# Designing a minibinder against a SecY-interacting protein

This site on the SecY-interacting protein from Idiomarina posed a problem of mixed chemistry: nonpolar patches lay among acidic and basic side chains. Covering nonpolar surface can pay, but burying a polar group costs its bonds to water, so a binder had to offer different partners in different places.

The target sequence: MLQQKMQQLLTDYVAAYTAQQKVPQAEYVQQWQAPIYQGKGSAESDRIAWQPVRQSSPLNFADLEQALGLVFHADIKRWFQHWYAADLQCTFQQHPLSLLQVQCAEDGERLLANIAGHVLMKRRLKQSETVFIGLSDEHDDLLISVDNQTAEVGLEWIGKPQHEILAQNLVEFIDKLEVNHQIISEIR

The starting 67-residue binder: MSEEEKERLLEAAREGLKSQRKKDTPPFVTRLLADDDDDDDVEEILEAFKKEGLSALLELIRKFNEE

Here is the predicted structure of the unmutated complex.
């Protein structure tokens, strides 16, 4: 069950920070006053402590689905619609990556706009429709994506189809993830 | 699709990825939706997005998708 796996991932993520006597860090967007933010931010800092918060009104894909003429795979929607969180710094088979989440409703609107651009690009290039759920920390143009029809999690370069399948679905993908402990150890 | 159109599309996609990497940047799909990458159109679309969120983009997305 993806929802339970995501809840466990978030619990393990926070616990990994606590085990090193640290707190998770997020990009600070002062205008958002995101519900995940802990403590007082500063206009001069681009980072803030955070904790996950359940979305009381789940991120709504329906208007975008209607505009695109597309029904998103339920697991893609579940990935983004239950929790507010910062992007999660993880590794997959020792490769560092950032798993995308939304900090707040405003971040969700931005995410949906960027997903729309990606889908429109895929359609114009006559490629299978995918939705990004993560970004490589090693290569600027390398995405971790979910195929909307097959649910397969894979790697793709911008403008090209998935070239390597990492998992059959998001549940299997999460089972293979690890929190990035190196990033935690570098926090002051 | 011409090579020029393909290059414009790919440049927009790369800017969209940069937007995902830094959340205090605007969504770059607004540039994709603007006619001929006109900076004045991009600014108008972005201002509408800042005021109304995704709902400001939905008709433009629908029209782009139908082309």
């Amino acid at each position: 069950m993806l929802q339970q796996k995501m809840q466990q991932l978030l619990t393990d993520y926070v616990a990994a920070y606590t085990a090193q006597q640290k707190v998770p860090q997020a990009e600070y967007v002062q205008q958002w006053q995101a519900p995940i933010y802990q403590g007082k931010g500063s206009a001069e800092s681009d980072r803030i402590a955070w904790q996950p918060v359940r979305q009381s009104s789940p991120l709504n894909f329906a208007d975008l689905e209607q505009a695109l003429g597309l029904v998103f795979h339920a697991d893609i929607k579940r990935w983004f619609q239950h929790w507010y969180a910062a992007d999660l710094q993880c590794t997959f088979q020792q490769h560092p990556l950032s798993l995308l989440q939304v900090q707040c409703a405003e971040d969700g609107e931005r995410l949906l706009a960027n997903i729309a651009g990606h889908v429109l690009m895929k359609r114009r290039l006559k490629q299978s429709e995918t939705v990004f759920i993560g970004l490589s920390d090693e290569h600027d143009d390398l995405l971790i994506s979910v195929d909307n029809q097959t649910a397969e999690v894979g790697l793709e370069w911008i403008g090209k189809p998935q070239h390597e399948i990492l998992a059959q679905n998001l549940v299997e993908f999460i089972d293979k993830l690890e929190v990035n402990h190196q990033i935690i150890s570098e926090i002051r | 699709m011409s090579e020029e159109e393909k290059e414009r599309l790919l440049e927009a996609a790369r800017e969209g990825l940069k937007s995902q990497r830094k959340k205090d940047t605007p969504p770059f799909v607004t540039r994709l939706l603007a006619d001929d990458d006109d900076d004045d159109d991009v600014e108008e679309i972005l201002e509408a997005f800042k005021k109304e969120g995704l709902s400001a983009l939905l008709e433009l997305i629908r029209k782009f998708n139908e082309e």

All structures were computer models, and effects on binding were predicted from their interfaces rather than measured. Each mutant was made from, and compared with, the working design, the most favorable sequence up to that point. Mutated residues always belong to the binder.

## Lys6Leu + Arg14Ser + Lys22Arg + Leu58Met

In helix 1, Lys6 lay against target Leu125 and Arg14 formed a salt bridge with target Asp141. Loop residue Lys22 paired with target Glu27, while Leu58 in helix 4 met target Asp63 and Ala67.

The predicted effect was negative. Met58 shifted toward target Leu64 and Arg22's backbone bonded to target Arg110, but Leu6 and Ser14 only grazed the surface. Losing both salt bridges probably outweighed the gains.

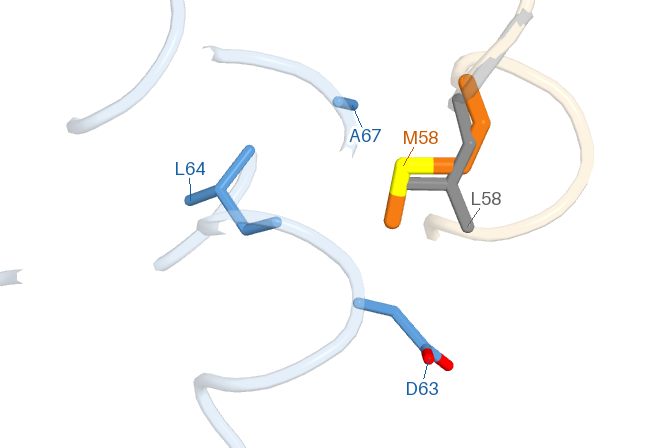
Leu58Met beside target Asp63, Leu64 and Ala67, with the old side chain gray, the new one orange and target residues blue. The close-ups each come from a single predicted structure, whose polar contacts are dashed; the text goes by what most predictions agree on, which may be fewer bonds.

## Ser19Ala + Leu58Ile + Phe64Gln

Ser19 in helix 1 hydrogen-bonded to target Arg110 and Asn114. In helix 4, Leu58 touched target Asp63 and Ala67, and Phe64 rested on target Leu120 and Arg124.

Predicted affinity was much lower. Ile58 kept the same partners, but Ala19 retained only a backbone bond, and Gln64 hydrogen-bonded to Arg124 without packing against it. Removing the hydroxyl and the aromatic ring may both have hurt.

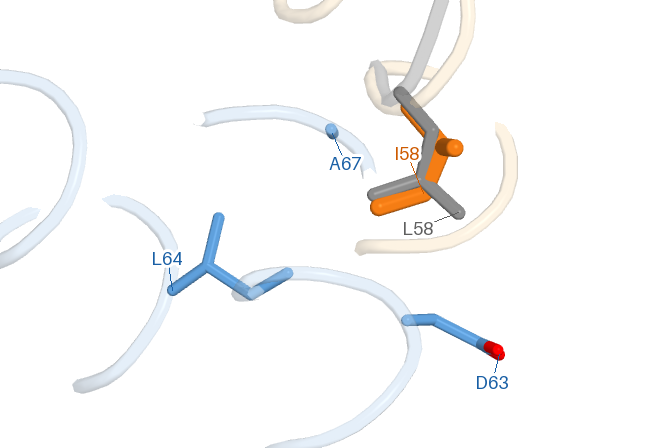
Leu58Ile with target Asp63, Leu64 and Ala67.

## Lys23Arg + Phe28Met + Leu32Ile

Lys23, in the loop, formed salt bridges with target Asp87 and Asp107. In helix 2, Phe28 brushed target Asn114 and Leu32 contacted target Leu120.

The predicted effect was positive, and this mutant became the working design. Arg23 kept both bridges and added one to target Glu27, plausibly because its broad guanidinium group can engage several carboxylates. Flexible Met28 settled against target Asn114, Gly117, His118 and Phe132, while Ile32 also reached Gly117. Their separate contributions were unknown.

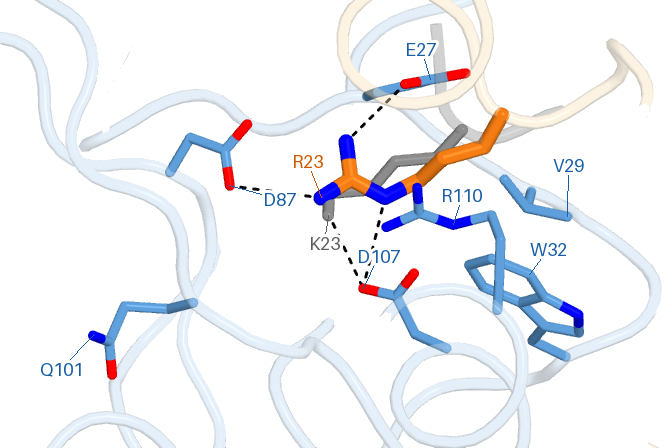
Lys23Arg among target Glu27, Trp32, Asp87, Asp107 and Arg110.

## Gly16Ser + Ser19Leu + Asn65Trp

Gly16 in helix 1 skimmed target Asn114, which Ser19 hydrogen-bonded along with target Arg110. Asn65 in helix 4 bonded to target Arg123 and the backbone of target Leu68.

These mutations were expected to reduce affinity sharply. Trp65 spread across target Leu68, Gly69, Leu120 and Arg123, but neither Ser16 nor Leu19 held a lasting contact. Leucine has no hydroxyl to offer, a likely drawback at this polar spot.

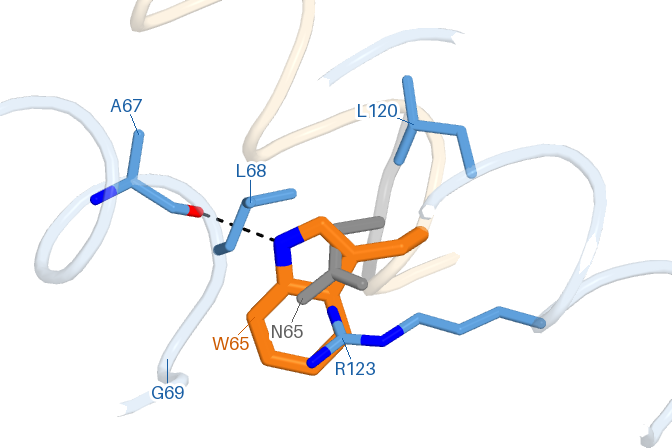
Asn65Trp with target Ala67, Leu68, Gly69, Leu120 and Arg123.

## Met1Phe + Lys22Tyr + Met28Lys + Ile32Asp

The terminal Met1 touched target Arg124, and Lys22 now only approached target Glu27. Met28 and Ile32 covered the target helix around Gly117 and Leu120.

The predicted effect was strongly negative, and no reliable bound arrangement emerged. Without contacts to inspect, one could only suspect the cost of placing two charges against largely nonpolar surface.

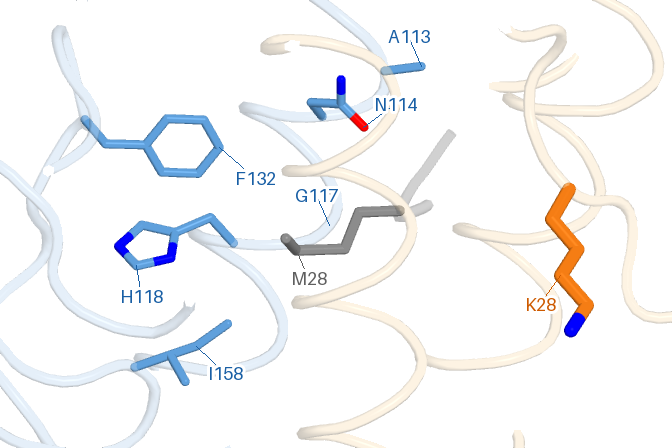
Met28Lys, overlaid on the earlier design's pose, near target Asn114, Gly117, His118 and Phe132.

## Arg14Asn + Ser19Ala + Phe64Tyr + Asn65Trp

Arg14 paired with target Asp141, and Ser19 bonded to target Arg110 and Asn114. Phe64 lay on target Leu120 and Arg124, with Asn65 against target Leu68.

Predicted affinity was lower. Tyr64 preserved the ring's packing and Trp65 covered more surface, but Asn14 lost the salt bridge and Ala19 the side-chain hydrogen bonds. Extra coverage by helix 4 apparently could not offset these polar losses.

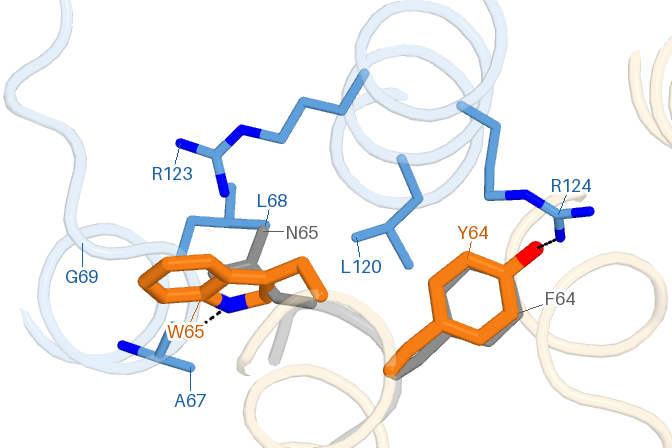
Asn65Trp and Phe64Tyr with target Leu68, Leu120, Arg123 and Arg124.

## Ala13Ser + Ser19Pro + Leu33Pro + Arg62Lys

Ala13 in helix 1 nestled against target Met121 and Ile158, and Ser19 supplied its hydrogen bonds. Leu33 in helix 2 and Arg62 in helix 4 lightly touched target Leu120 and Ala67, respectively.

A large drop in affinity was predicted, and the binder could not be placed with confidence. Proline lacks the backbone NH that helices rely on, so the two prolines may have distorted the fold.

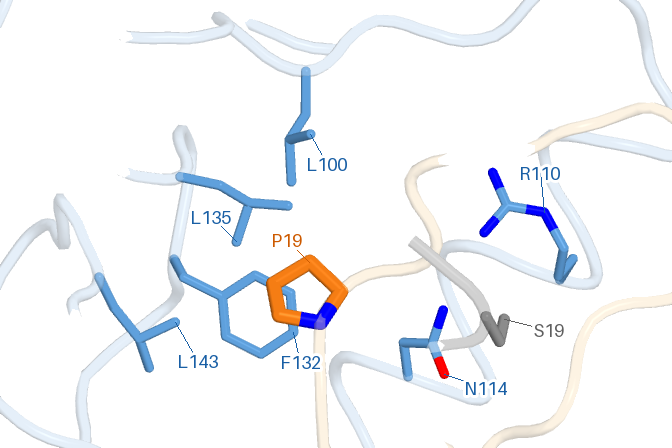
Ser19Pro, superimposed on the earlier design's pose, near target Arg110, Asn114 and Phe132.

## Leu9Met + Gln20Tyr + Val29Met + Phe64Val

In helix 1, Leu9 met target Met121, Arg124 and Leu125, and Gln20 met target Leu100, Asn114 and Phe132. Val29 in helix 2 sat against target Ala113, Ala116 and Gly117. Phe64 covered target Leu120 and Arg124.

The predicted effect was strongly negative. Met9 kept its partners, while Tyr20 left Phe132 for target Arg110 and Leu111, and binder Ser19 lost its bond to Asn114. Met29 retained only Gly117, and Val64 only Leu120. Added bulk at 20 and 29 may have disturbed the fit, while valine seemed too short to replace the ring.

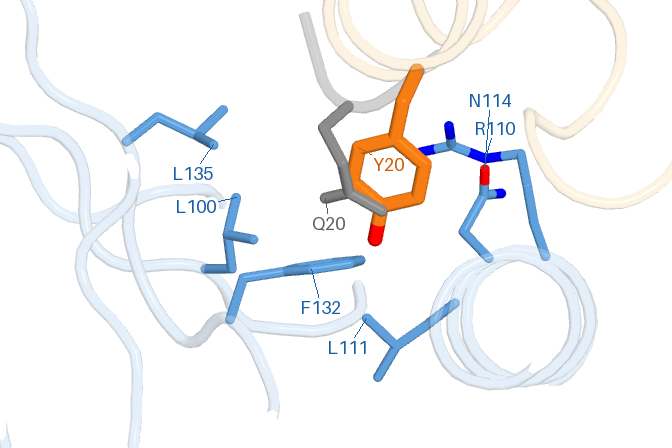
Gln20Tyr with target Leu100, Arg110, Leu111, Asn114 and Phe132.

## Leu10Lys + Leu17Lys + Leu33Arg

Leu17 in helix 1 occupied a hydrophobic patch formed by target Phe132, Leu143 and Ile158. Leu10 and Leu33 were peripheral, near target Met121 and Leu120, respectively.

Predicted affinity fell steeply, and modelling yielded no trustworthy complex. Burying lysine's charge at 17 was a plausible cause, although losing three leucines might also have destabilized the binder.

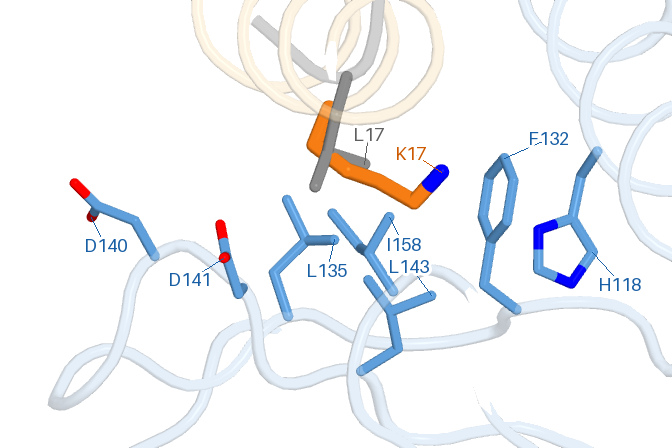
Leu17Lys near target Phe132, Leu135, Leu143 and Ile158.

## Met28Gln + Leu54Tyr + Phe64Asp

Met28 reached target His118 and Phe132, Leu54 in helix 4 fitted against target Leu64, Leu112 and Ala113, and Phe64 covered target Leu120 and Arg124.

This combination was expected to reduce affinity greatly. Gln28 had no persistent contact, and Tyr54 touched only target Glu109 and Leu112. Asp64 gained a salt bridge to Arg124 but abandoned Leu120. The new charge pair seemed poor compensation for so much lost nonpolar packing.

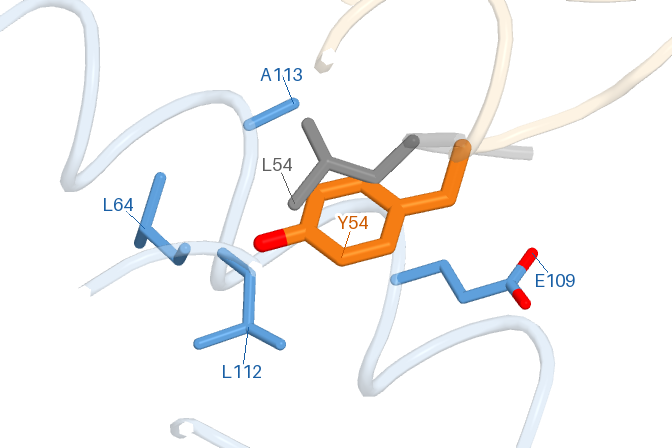
Leu54Tyr with target Leu64, Glu109, Leu112 and Ala113.

## Asp24His + Ser55Gly + Phe64Tyr

Asp24 in the loop and Ser55 in helix 4 had only glancing contact with target Glu27 and Glu109, respectively. Phe64 rested on target Leu120 and Arg124.

The predicted effect was negative. His24 and Gly55 remained marginal, and Tyr64 kept both partners, so the contacts did not explain the result. Glycine may have loosened the helix.

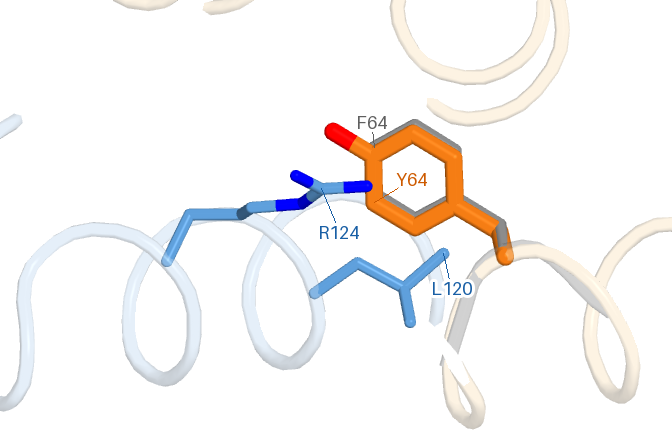
Phe64Tyr beside target Leu120 and Arg124.

## Leu10Tyr + Gly16Gln + Leu58Trp

Leu10 skirted target Met121 and Ile158, Gly16 lay near target Asn114, and Leu58 touched target Asp63 and Ala67.

Predicted affinity was far lower. Tyr10 stayed peripheral, Gln16 engaged target Asn114 and Gly117, and Trp58 added target Leu64 and Leu112. However, binder Met28 lost Asn114, and binder Leu9 lost target Met121. The larger side chains may have won their contacts by displacing others.

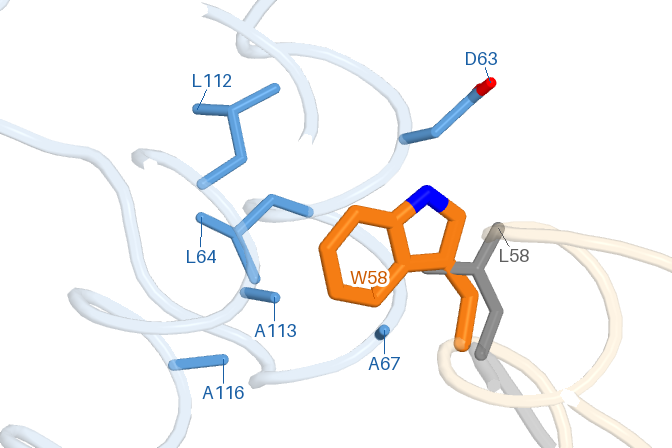
Leu58Trp with target Asp63, Leu64, Ala67 and Leu112.

## Gln20Met + Arg23Tyr + Pro27Met + Leu54His

Gln20 touched target Asn114, and Arg23 bridged target Glu27, Asp87 and Asp107. Loop residue Pro27 and Leu54 both met target Ala113, with Leu54 also against target Leu64 and Leu112.

The predicted effect was large and negative. Tyr23 hydrogen-bonded to target Gln103 but formed no salt bridges. Met20 left Asn114, Met27 left Ala113, and His54 traded its hydrophobic partners for target Glu109. Leaving the acidic cluster without a positive partner probably contributed.

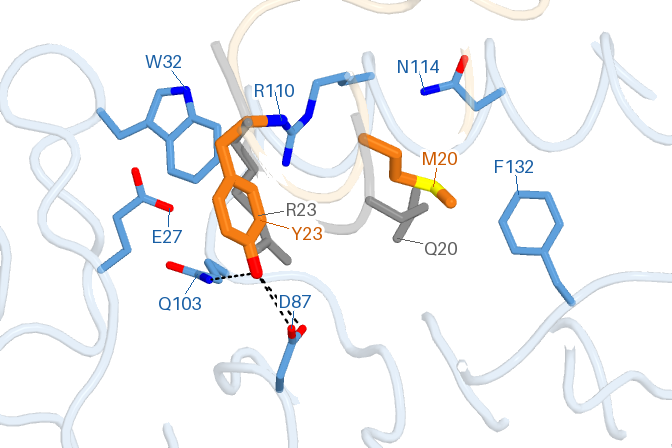
Arg23Tyr and Gln20Met with target Glu27, Asp87, Gln103, Arg110, Asn114 and Phe132.

## Leu33Phe + Leu54His + Ile61Ser + Glu67Gln

Leu33 grazed target Leu120. Along helix 4, Leu54 met target Leu64, Leu112 and Ala113, and Ile61 met target Ala67 and Leu68. The terminal Glu67 paired with target Arg124.

These changes were expected to reduce affinity severely, and the binder's position was left uncertain. Making the hydrophobic face of helix 4 polar at two points was a likely reason.

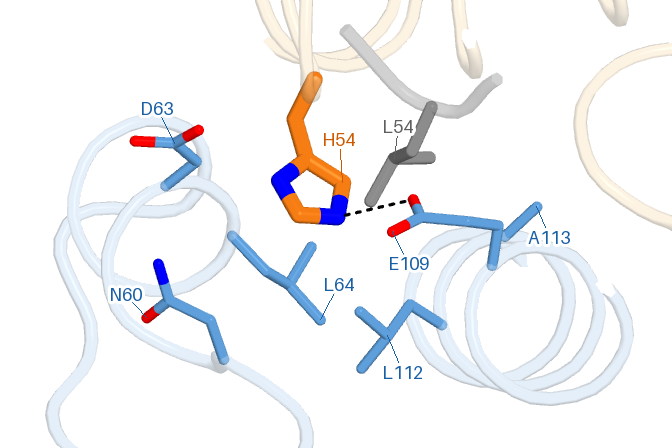
Leu54His near target Leu64, Glu109, Leu112 and Ala113.

## Leu17Ile + Asp24Gly + Val29Ala + Asn65Leu

Leu17 contacted target Phe132, Leu143 and Ile158, and Asp24 hovered near target Glu27. Val29 sat against target Ala113, Ala116 and Gly117, while Asn65 bonded to target Leu68 and Arg123.

Predicted affinity was higher, making this the working design. Ile17 added target Leu135, and Ala29 moved to target Asn114, bonding through its backbone. Leu65 gave up the hydrogen bonds but covered target Leu68 and Leu120. Gly24 removed a negative charge near Glu27. Better hydrophobic fit and less repulsion were plausible explanations, though no mutation was tested alone.

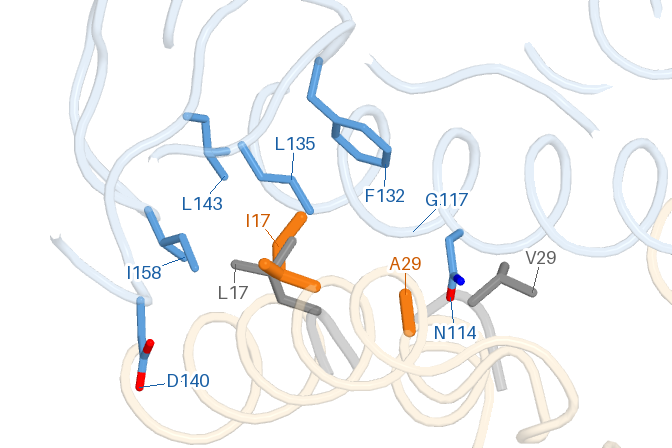
Leu17Ile and Val29Ala with target Asn114, Gly117, Phe132, Leu135, Leu143 and Ile158.

## The final design

The best design overall carried Lys23Arg + Phe28Met + Leu32Ile and Leu17Ile + Asp24Gly + Val29Ala + Asn65Leu. Its interface was confidently modelled, and its predicted affinity was much higher than that of the starting binder.

Its sequence: MSEEEKERLLEAAREGIKSQRKRGTPPMATRILADDDDDDDVEEILEAFKKEGLSALLELIRKFLEE

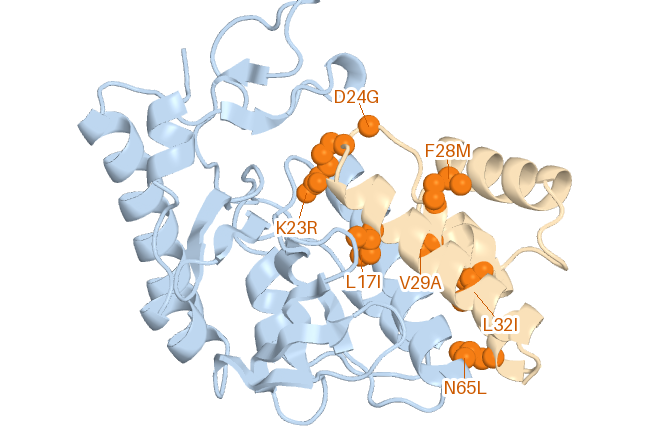
The final complex, with the target pale blue, the binder pale orange and side chains that differ from the start as orange spheres.

## What the predictions favored

Because mutations came in groups, these preferences were inferences. At polar sites, the predictions favored specific partners: binder Arg23 for target Asp87 and Asp107, Arg14 for target Asp141, and Ser19 and Gln20 for target Asn114. Binder Arg21, never varied, bonded to the target backbone at Ser136, His139 and Asp140.

Elsewhere they favored hydrophobic side chains of moderate size: binder Ile17 on the target's Phe132 patch, Met28 and Ile32 along the target helix from Asn114 to Met121, and Leu54, Leu58, Ile61 and Leu65 across target Leu112, Ala67 and Leu68. Phenylalanine suited binder position 64, over target Leu120 and Arg124, and small residues suited positions 16 and 29.

The predictions argued against putting charged or polar groups on the hydrophobic patches, placing proline within helices, and adding bulk at the expense of existing contacts.